# Nanobody mutations against a Hyphomicrobiales response regulator

The target is a response regulator from Hyphomicrobiales.

Target sequence: MQASILIVEDEWLIAEDYASTLTQAGYYVVGPCPSVDAALAALDQESIDAAVLDIQLHDETSFPVAKRLQSLGIPFAFLSGQGREHLPSELATCSLLPKPVARAALLTVASQLSSDATLQKKRR

Starting nanobody, numbered sequentially along the chain: QVQLVESGGGLVQAGGSLRLSCAASGSISGFYGWGWYRQAPGKQRELVAAIGDDGGTEYADSVKGRFTISRDNAKNTVYLQMNSLKPGDTAVYYCNLKAMVRYRLVDYWGQGTQVTVSS

Predicted starting complex, target first:
């Protein structure tokens, strides 16, 4: 069974790199979604096991997507060029991977998130 | 069915200018954006410029300040204005259109147009 990973990212080159990296590693990629609205729609209509979120999108942050993922029990990580001090208090302990994100680091995070998703399903 | 047709390539002296065009046939559902890529002999294809549905642009560092991407949505056409051309800009230039289909990116590619910059 192929793990399904949502990517939320609005920069063309970065989105292409992340999607290609995860697809080549055998993940089913949802997105990349360039906006909160697109990502929330995908969460409503697609089966998603884990997510990686760029914090800063063009005109908005991905925080509403993160809050929805928390409510759904879907593990995720932020990708950010800024530190944790810019996270809202309810998201302050979320996983955060500093940019620039190497392909190996992205794959490590995806593997960890996929493992967490599998364990959460078994405990239920 | 979407087909992309590039035009505007050719031979130009260093310091000169060219304008590339790419027109799409048909309507695009889920339009994400336009990109221009280039590939020189023996090198990997690289992004040159992109313009998204919201009008936001992205440029490779090697072309910033010299190249400008623009679009005409009424004509389903994207442009690349290339000024101050250098021999290192010599490549086949490809038009790319991305659409979001069922929450996945789908790529459409043109056949490519040669740009040659002589010293």
């Amino acid at each position: 069974m192929q793990a399904s990973i949502l990517i939320v990212e609005d920069e063309w080159l970065i989105a292409e790199d992340y999607a290609s990296t995860l697809t080549q590693a055998g993940y089913y990629v949802v997105g990349p979604c360039p906006s909160v609205d697109a990502a929330l729609a995908a969460l409503d209509q697609e089966s998603i096991d884990a997510a990686v979120l760029d914090i800063q999108l063009h005109d908005e942050t991905s925080f509403p997507v993160a809050k929805r993922l928390q409510s759904l029990g879907i593990p995720f990580a932020f990708l950010s060029g800024q530190g944790r001090e810019h996270l809202p208090s309810e998201l302050a302990t979320c996983s955060l991977l500093p940019k620039p994100v190497a392909r190996a680091a992205l794959l490590t995070v995806a593997s960890q998130l996929s493992s967490d998703a599998t364990l959460q399903k078994k405990r239920r | 069915q979407v087909q992309l047709v590039e035009s505007g390539g050719g031979l130009v002296q260093a310091g000169g200018s060219l304008r590339l065009s790419c027109a799409a046939s048909g309507s695009i559902s889920g339009f994400y954006g336009w990109g221009w890529y280039r590939q020189a002999p023996g090198k990997q294809r690289e992004l040159v410029a992109a313009i998204g549905d919201d009008g936001g642009t992205e440029y490779a560092d090697s072309v910033k300040g010299r190249f400008t991407i623009s679009r005409d949505n009424a004509k389903n056409t994207v442009y690349l204005q290339m000024n101050s051309l250098k021999p290192g800009d010599t490549a086949v230039y490809y038009c790319n259109l991305k659409a979001m289909v069922r929450y996945r990116l789908v790529d459409y590619w043109g056949q490519g147009t040669q740009v040659t910059v002589s010293s």

All structures and binding outcomes here are computed predictions, not laboratory measurements.

## Variant 1

What happens when the nanobody's Arg102, in CDR3, becomes Ser?

The mutation is predicted to be neutral, so the starting design remains the parent sequence. Both side chains only graze target Glu46, which suggests that arginine's length and charge contribute little here.

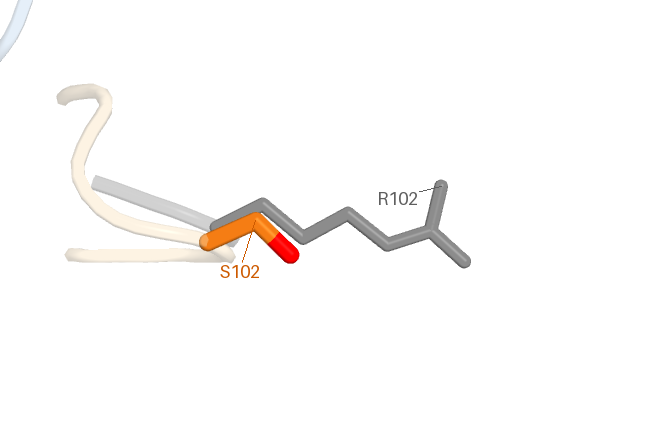
Arg102 to Ser, with no target residue near enough to draw; close-ups show old side chains in gray, new ones in orange and target residues in blue. The close-ups each come from a single predicted structure, whose polar contacts are dashed; the text counts only contacts that most of the models share.

## Variant 2

How does the nanobody respond to Gly33 to Pro and Gly35 to Phe in CDR1?

The pair is predicted to weaken binding severely and is dropped. Both glycines lightly touch target Trp12, whereas the variant has no reliable placement on the target. Proline may strain the backbone, or phenylalanine may not fit.

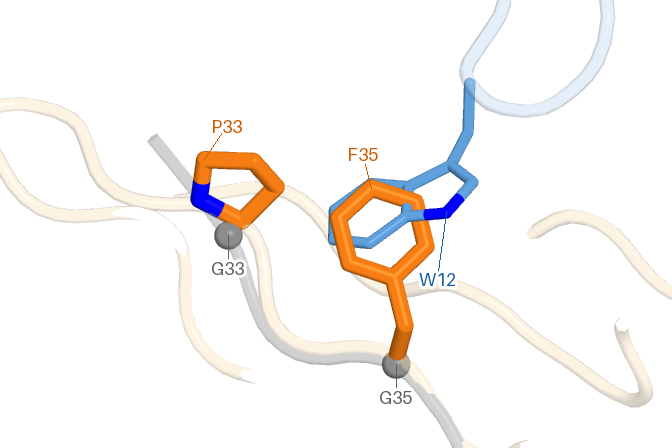
Gly33 to Pro and Gly35 to Phe near target Trp12, overlaid on the parent's pose.

## Variant 3

What follows from Phe31 to Tyr in CDR1 and Asp54 to Glu in CDR2?

These mutations are predicted to strengthen binding, and both enter the parent sequence. Neither ring at nanobody position 31 makes a stable target contact at this stage. Asp54 brushes target His58, and the longer glutamate also brushes target Asp10. Such faint contacts do not explain the gain.

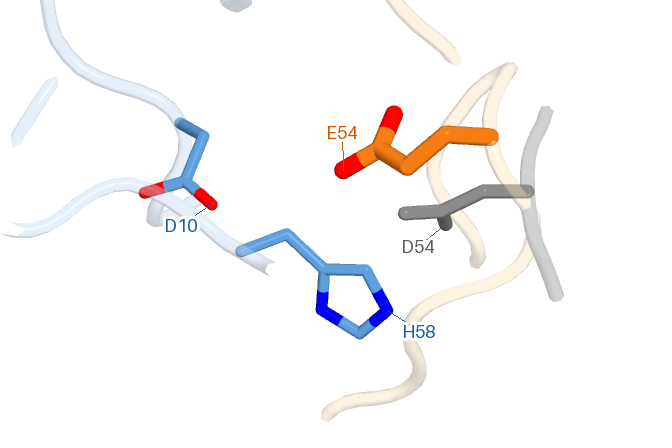
Asp54 to Glu with target Asp10 and His58.

## Variant 4

How does Gly33 to Ala in CDR1 fare alongside Tyr103 to Ser in CDR3?

This variant is predicted to be strongly deleterious and is discarded. In the parent, Tyr103 lies against target Ala41, Ala42, Gln45 and Glu46, hydrogen-bonds to Gln45, and makes a backbone-to-backbone hydrogen bond with target Gly31. The variant cannot be placed with confidence. Serine is probably too small to cover that patch, though adding a methyl group at position 33, beside target Trp12, could also matter.

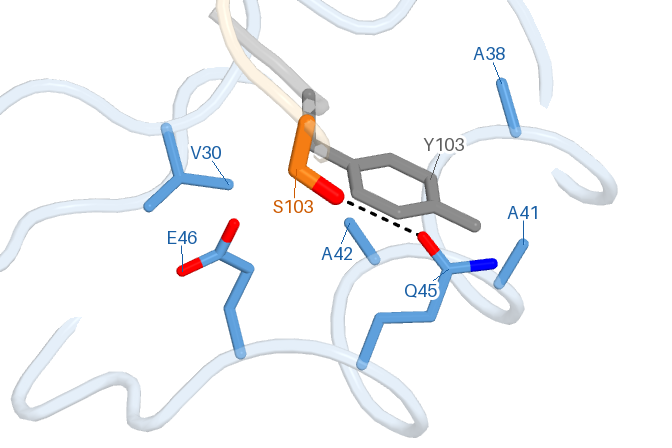
Tyr103 to Ser with target Val30, Ala38, Ala41, Ala42, Gln45 and Glu46.

## Variant 5

What is the effect of Ala50 to Phe in CDR2 with Arg104 to Phe in CDR3?

Binding is predicted to weaken sharply, leaving the parent sequence unchanged. Ala50 rests against target Trp12 and Arg104 against target Tyr28, but no convincing complex emerges with the phenylalanines. One ring might crowd Trp12, while the other replaces a flexible, charged side chain. Either could be responsible.

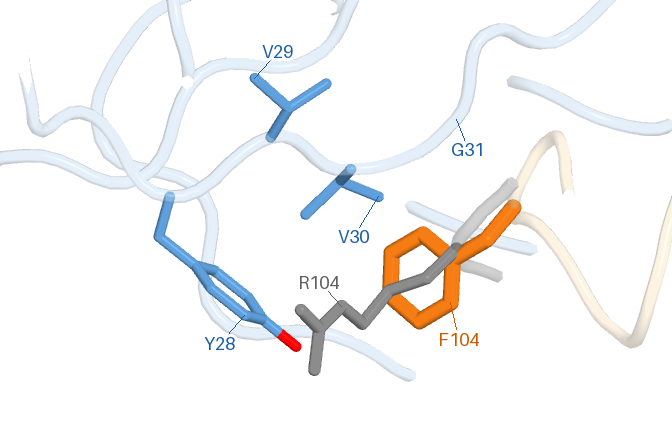
Arg104 to Phe with target Tyr28, Val29, Val30 and Gly31.

## Variant 6

What do Met100 to Ile and Tyr103 to Phe, both in CDR3, do together?

They are predicted to strengthen binding greatly and are carried forward. Where Met100 touched target Gly31, the branched isoleucine meets target Trp12 and Pro32. Phe103 retains tyrosine's packing and its backbone bond to Gly31, giving up only the hydrogen bond to target Gln45.

Nearby, the nanobody's Leu105 moves from Pro32 to Trp12, and its Lys98 loses a salt bridge to target Glu16. Better nonpolar packing around Trp12 plausibly outweighs the polar losses, but neither mutation can be credited alone.

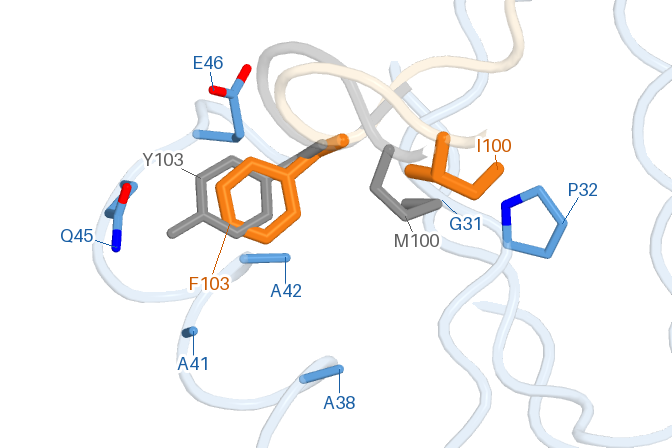
Met100 to Ile and Tyr103 to Phe with target Gly31, Pro32, Ala38, Ala41, Ala42, Gln45 and Glu46.

## Variant 7

Where do Tyr32 to Trp in CDR1 and Ile51 to Tyr in CDR2 lead?

The combination is predicted to be highly deleterious and is set aside. Tyr32 only skims target Trp12 in the current parent, whereas tryptophan contacts target Asp10, Trp12, Ala15, Pro32 and Pro34 and hydrogen-bonds to the Pro32 backbone. Position 51 loses its light contact with target Trp12 and Leu13.

The nanobody shifts, and its framework Tyr37 gains hydrogen bonds to Trp12 and Glu16. However, its Tyr31, by now well seated in the parent, loses a hydrogen bond to the target's Glu9 backbone and its packing on Trp12 and Pro32. The new contacts apparently cannot replace that arrangement.

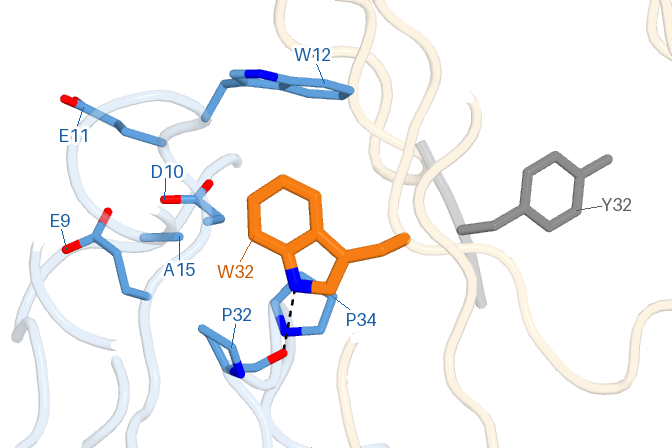
Tyr32 to Trp with target Glu9, Asp10, Glu11, Trp12, Ala15, Pro32 and Pro34, the parent overlaid on the new pose.

## Variant 8

What comes of Lys98 to Leu and Ala99 to Trp in CDR3?

A large weakening of binding is predicted, and neither mutation is kept. Lys98 lies along target Trp12 and Glu16, which the shorter leucine hardly reaches. Tryptophan at position 99 finds no lasting contact, losing even alanine's slight touch on Trp12. Added hydrophobicity seems of little use unless it meets the target.

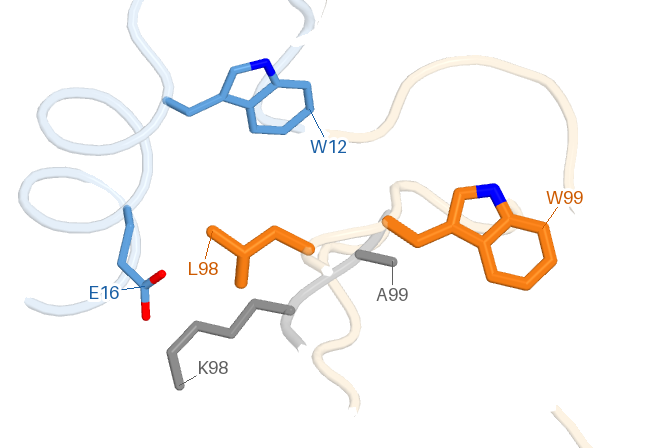
Lys98 to Leu and Ala99 to Trp with target Trp12 and Glu16.

## Variant 9

How does Phe103 to Arg in CDR3 affect the complex?

This mutation is predicted to weaken binding drastically, so Phe103 stays. With arginine, no dependable pose is found. Although target Glu46 offers an opposite charge, the patch including target Ala41 and Ala42 appears to prefer a flat, largely nonpolar ring.

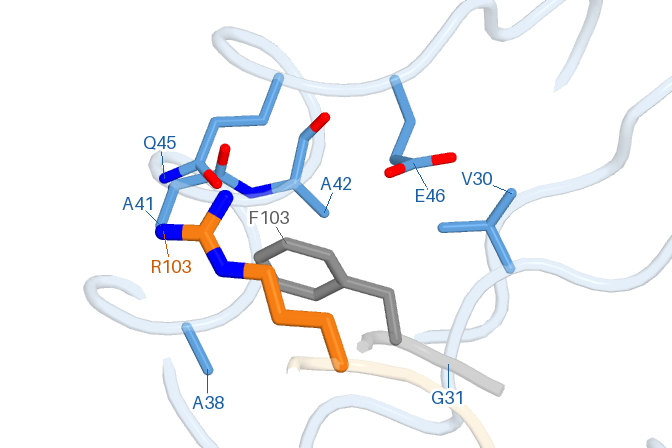
Phe103 to Arg, overlaid on the parent's pose, with target Val30, Gly31, Ala38, Ala41, Ala42, Gln45 and Glu46.

## Variant 10

What results from Tyr31 to Phe in CDR1 plus Gly52 to Val in CDR2?

The variant is predicted to be deleterious and is not retained. Phe31 lacks the hydroxyl to bond with the target's Glu9 backbone, and also loses tyrosine's packing on target Trp12, Pro32 and Pro34. Val52 presses against target Asp10, Trp12 and Pro34, where glycine merely grazed Trp12 and Leu13.

In the shifted pose, the nanobody's Tyr32 takes over the Glu9 bond, but its Ile100 and Leu105 leave Trp12. Either the missing hydroxyl or the added bulk could drive this rearrangement.

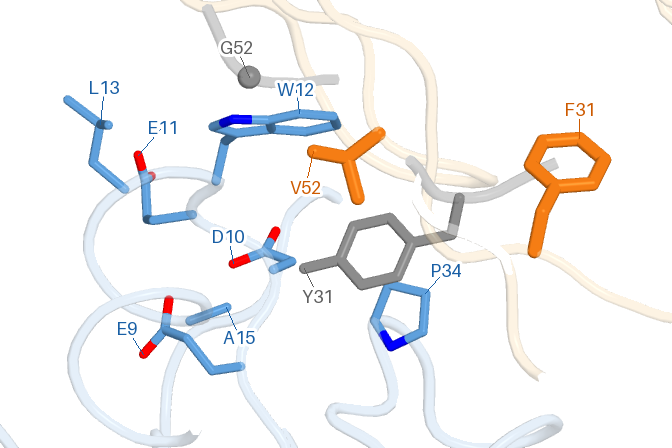
Tyr31 to Phe and Gly52 to Val with target Glu9, Asp10, Glu11, Trp12, Leu13, Ala15 and Pro34.

## Variant 11

What if Gly52 to Val is paired with Tyr32 to Gln?

These mutations are predicted to weaken binding markedly, and the parent sequence stands. Both original residues sit at the edge of target Trp12, and the variant has no credible pose. Perhaps valine again displaces the nanobody, now without Tyr32 to supply substitute contacts.

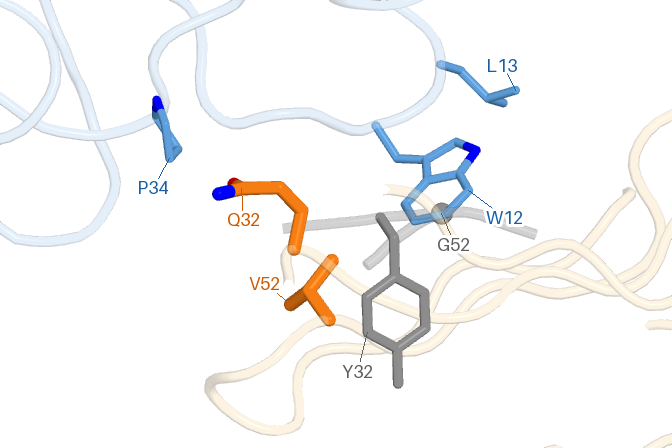
Tyr32 to Gln and Gly52 to Val with target Trp12, Leu13 and Pro34.

## Variant 12

What does Gly52 to His do by itself?

It is predicted to be very deleterious, so glycine is retained. Histidine contacts target Trp12 and hydrogen-bonds to the target's Asp10 backbone, but the pose moves. The nanobody's Tyr31 loses its Glu9 bond and its packing on target Trp12 and Pro32, while its Tyr32 steps in. Together with the valine variants, this suggests that position 52 has little room for a side chain.

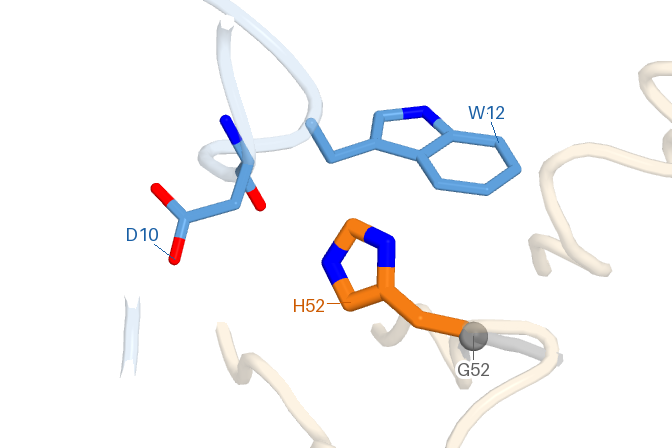
Gly52 to His with target Asp10 and Trp12, the parent overlaid on the new pose.

## Variant 13

How does Gly33 to Pro behave without a second mutation?

Binding is predicted to weaken substantially, and Gly33 remains. Glycine scarcely touches target Trp12, yet proline leaves no trustworthy pose. Every variant replacing this glycine fares similarly, so its small size or backbone freedom may help shape CDR1.

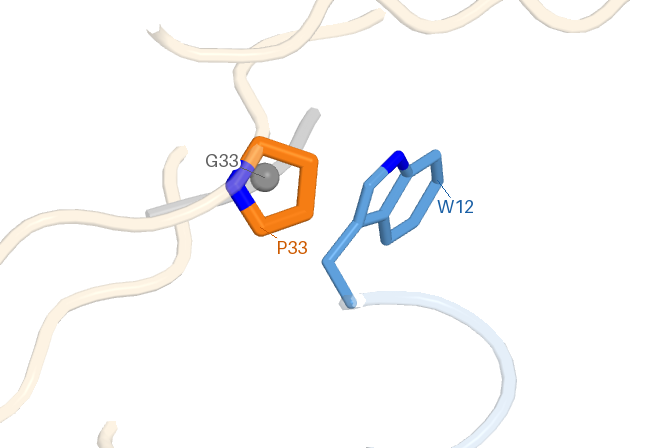
Gly33 to Pro with target Trp12.

## Variant 14

What happens with Lys98 to Asp in CDR3?

The charge reversal is predicted to weaken binding and is left out. Aspartate still contacts target Trp12 but puts a negative charge near target Glu16. Repulsion is a likely cost. Since the leucine variant also loses contact with Glu16, lysine's reach may matter as well.

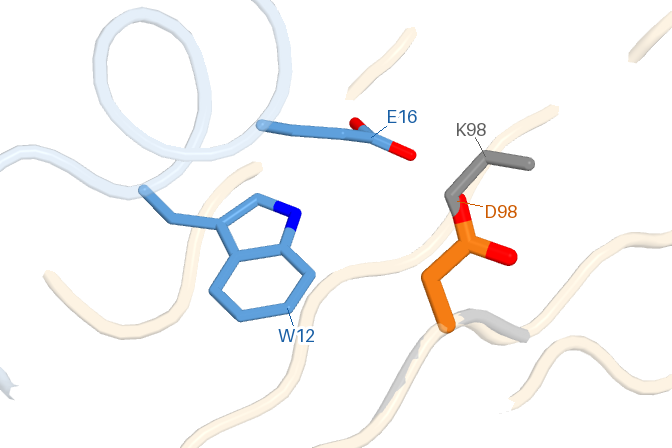
Lys98 to Asp with target Trp12 and Glu16.

## Variant 15

What is the outcome of Tyr32 to Asn in CDR1?

This mutation is predicted to be beneficial and joins the parent sequence. Both residues only brush target Trp12, so direct contacts do not account for the improvement. A smaller side chain may compete less with the nanobody's Tyr31, though the glutamine variant, which also carried Val52, cannot confirm this.

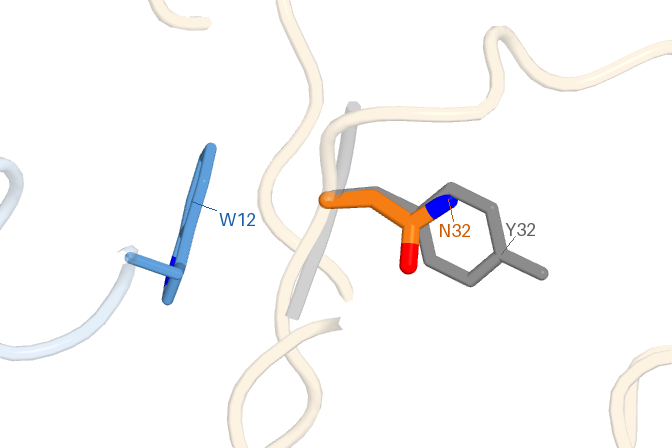
Tyr32 to Asn with target Trp12.

## What the target wants from a binder

The best design carries Phe31 to Tyr, Tyr32 to Asn, Asp54 to Glu, Met100 to Ile and Tyr103 to Phe. It is predicted to bind much more strongly than the starting nanobody, with a confidently modelled interface.

Final sequence: QVQLVESGGGLVQAGGSLRLSCAASGSISGYNGWGWYRQAPGKQRELVAAIGDEGGTEYADSVKGRFTISRDNAKNTVYLQMNSLKPGDTAVYYCNLKAIVRFRLVDYWGQGTQVTVSS

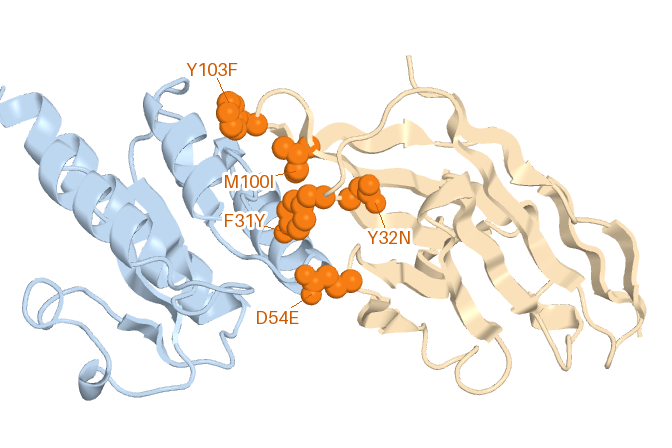
The final complex, with the target in pale blue, the nanobody in pale orange and mutated side chains as orange spheres.

The predictions favor nonpolar packing around target Trp12 and Pro32, supplied by the nanobody's Tyr31, Ile100 and Leu105. Tyr31 also covers target Pro34 and hydrogen-bonds to the Glu9 backbone. Nanobody position 98 suits a long, positive side chain beside target Trp12 and Glu16.

Position 103 favors an aromatic ring against target Ala41, Ala42, Gln45 and Glu46, with its backbone bonded to target Gly31. The nanobody's Arg104 packs against and hydrogen-bonds to target Tyr28, although its contribution is never isolated. At the margins, position 32 does better with Asn than Tyr, and position 102 tolerates Ser.

The predictions argue against replacing the nanobody's Gly33 or Gly52, placing an acid at 98, or losing the ring at 103. They also disfavor bulky additions that gain contacts of their own while displacing Tyr31 from the target.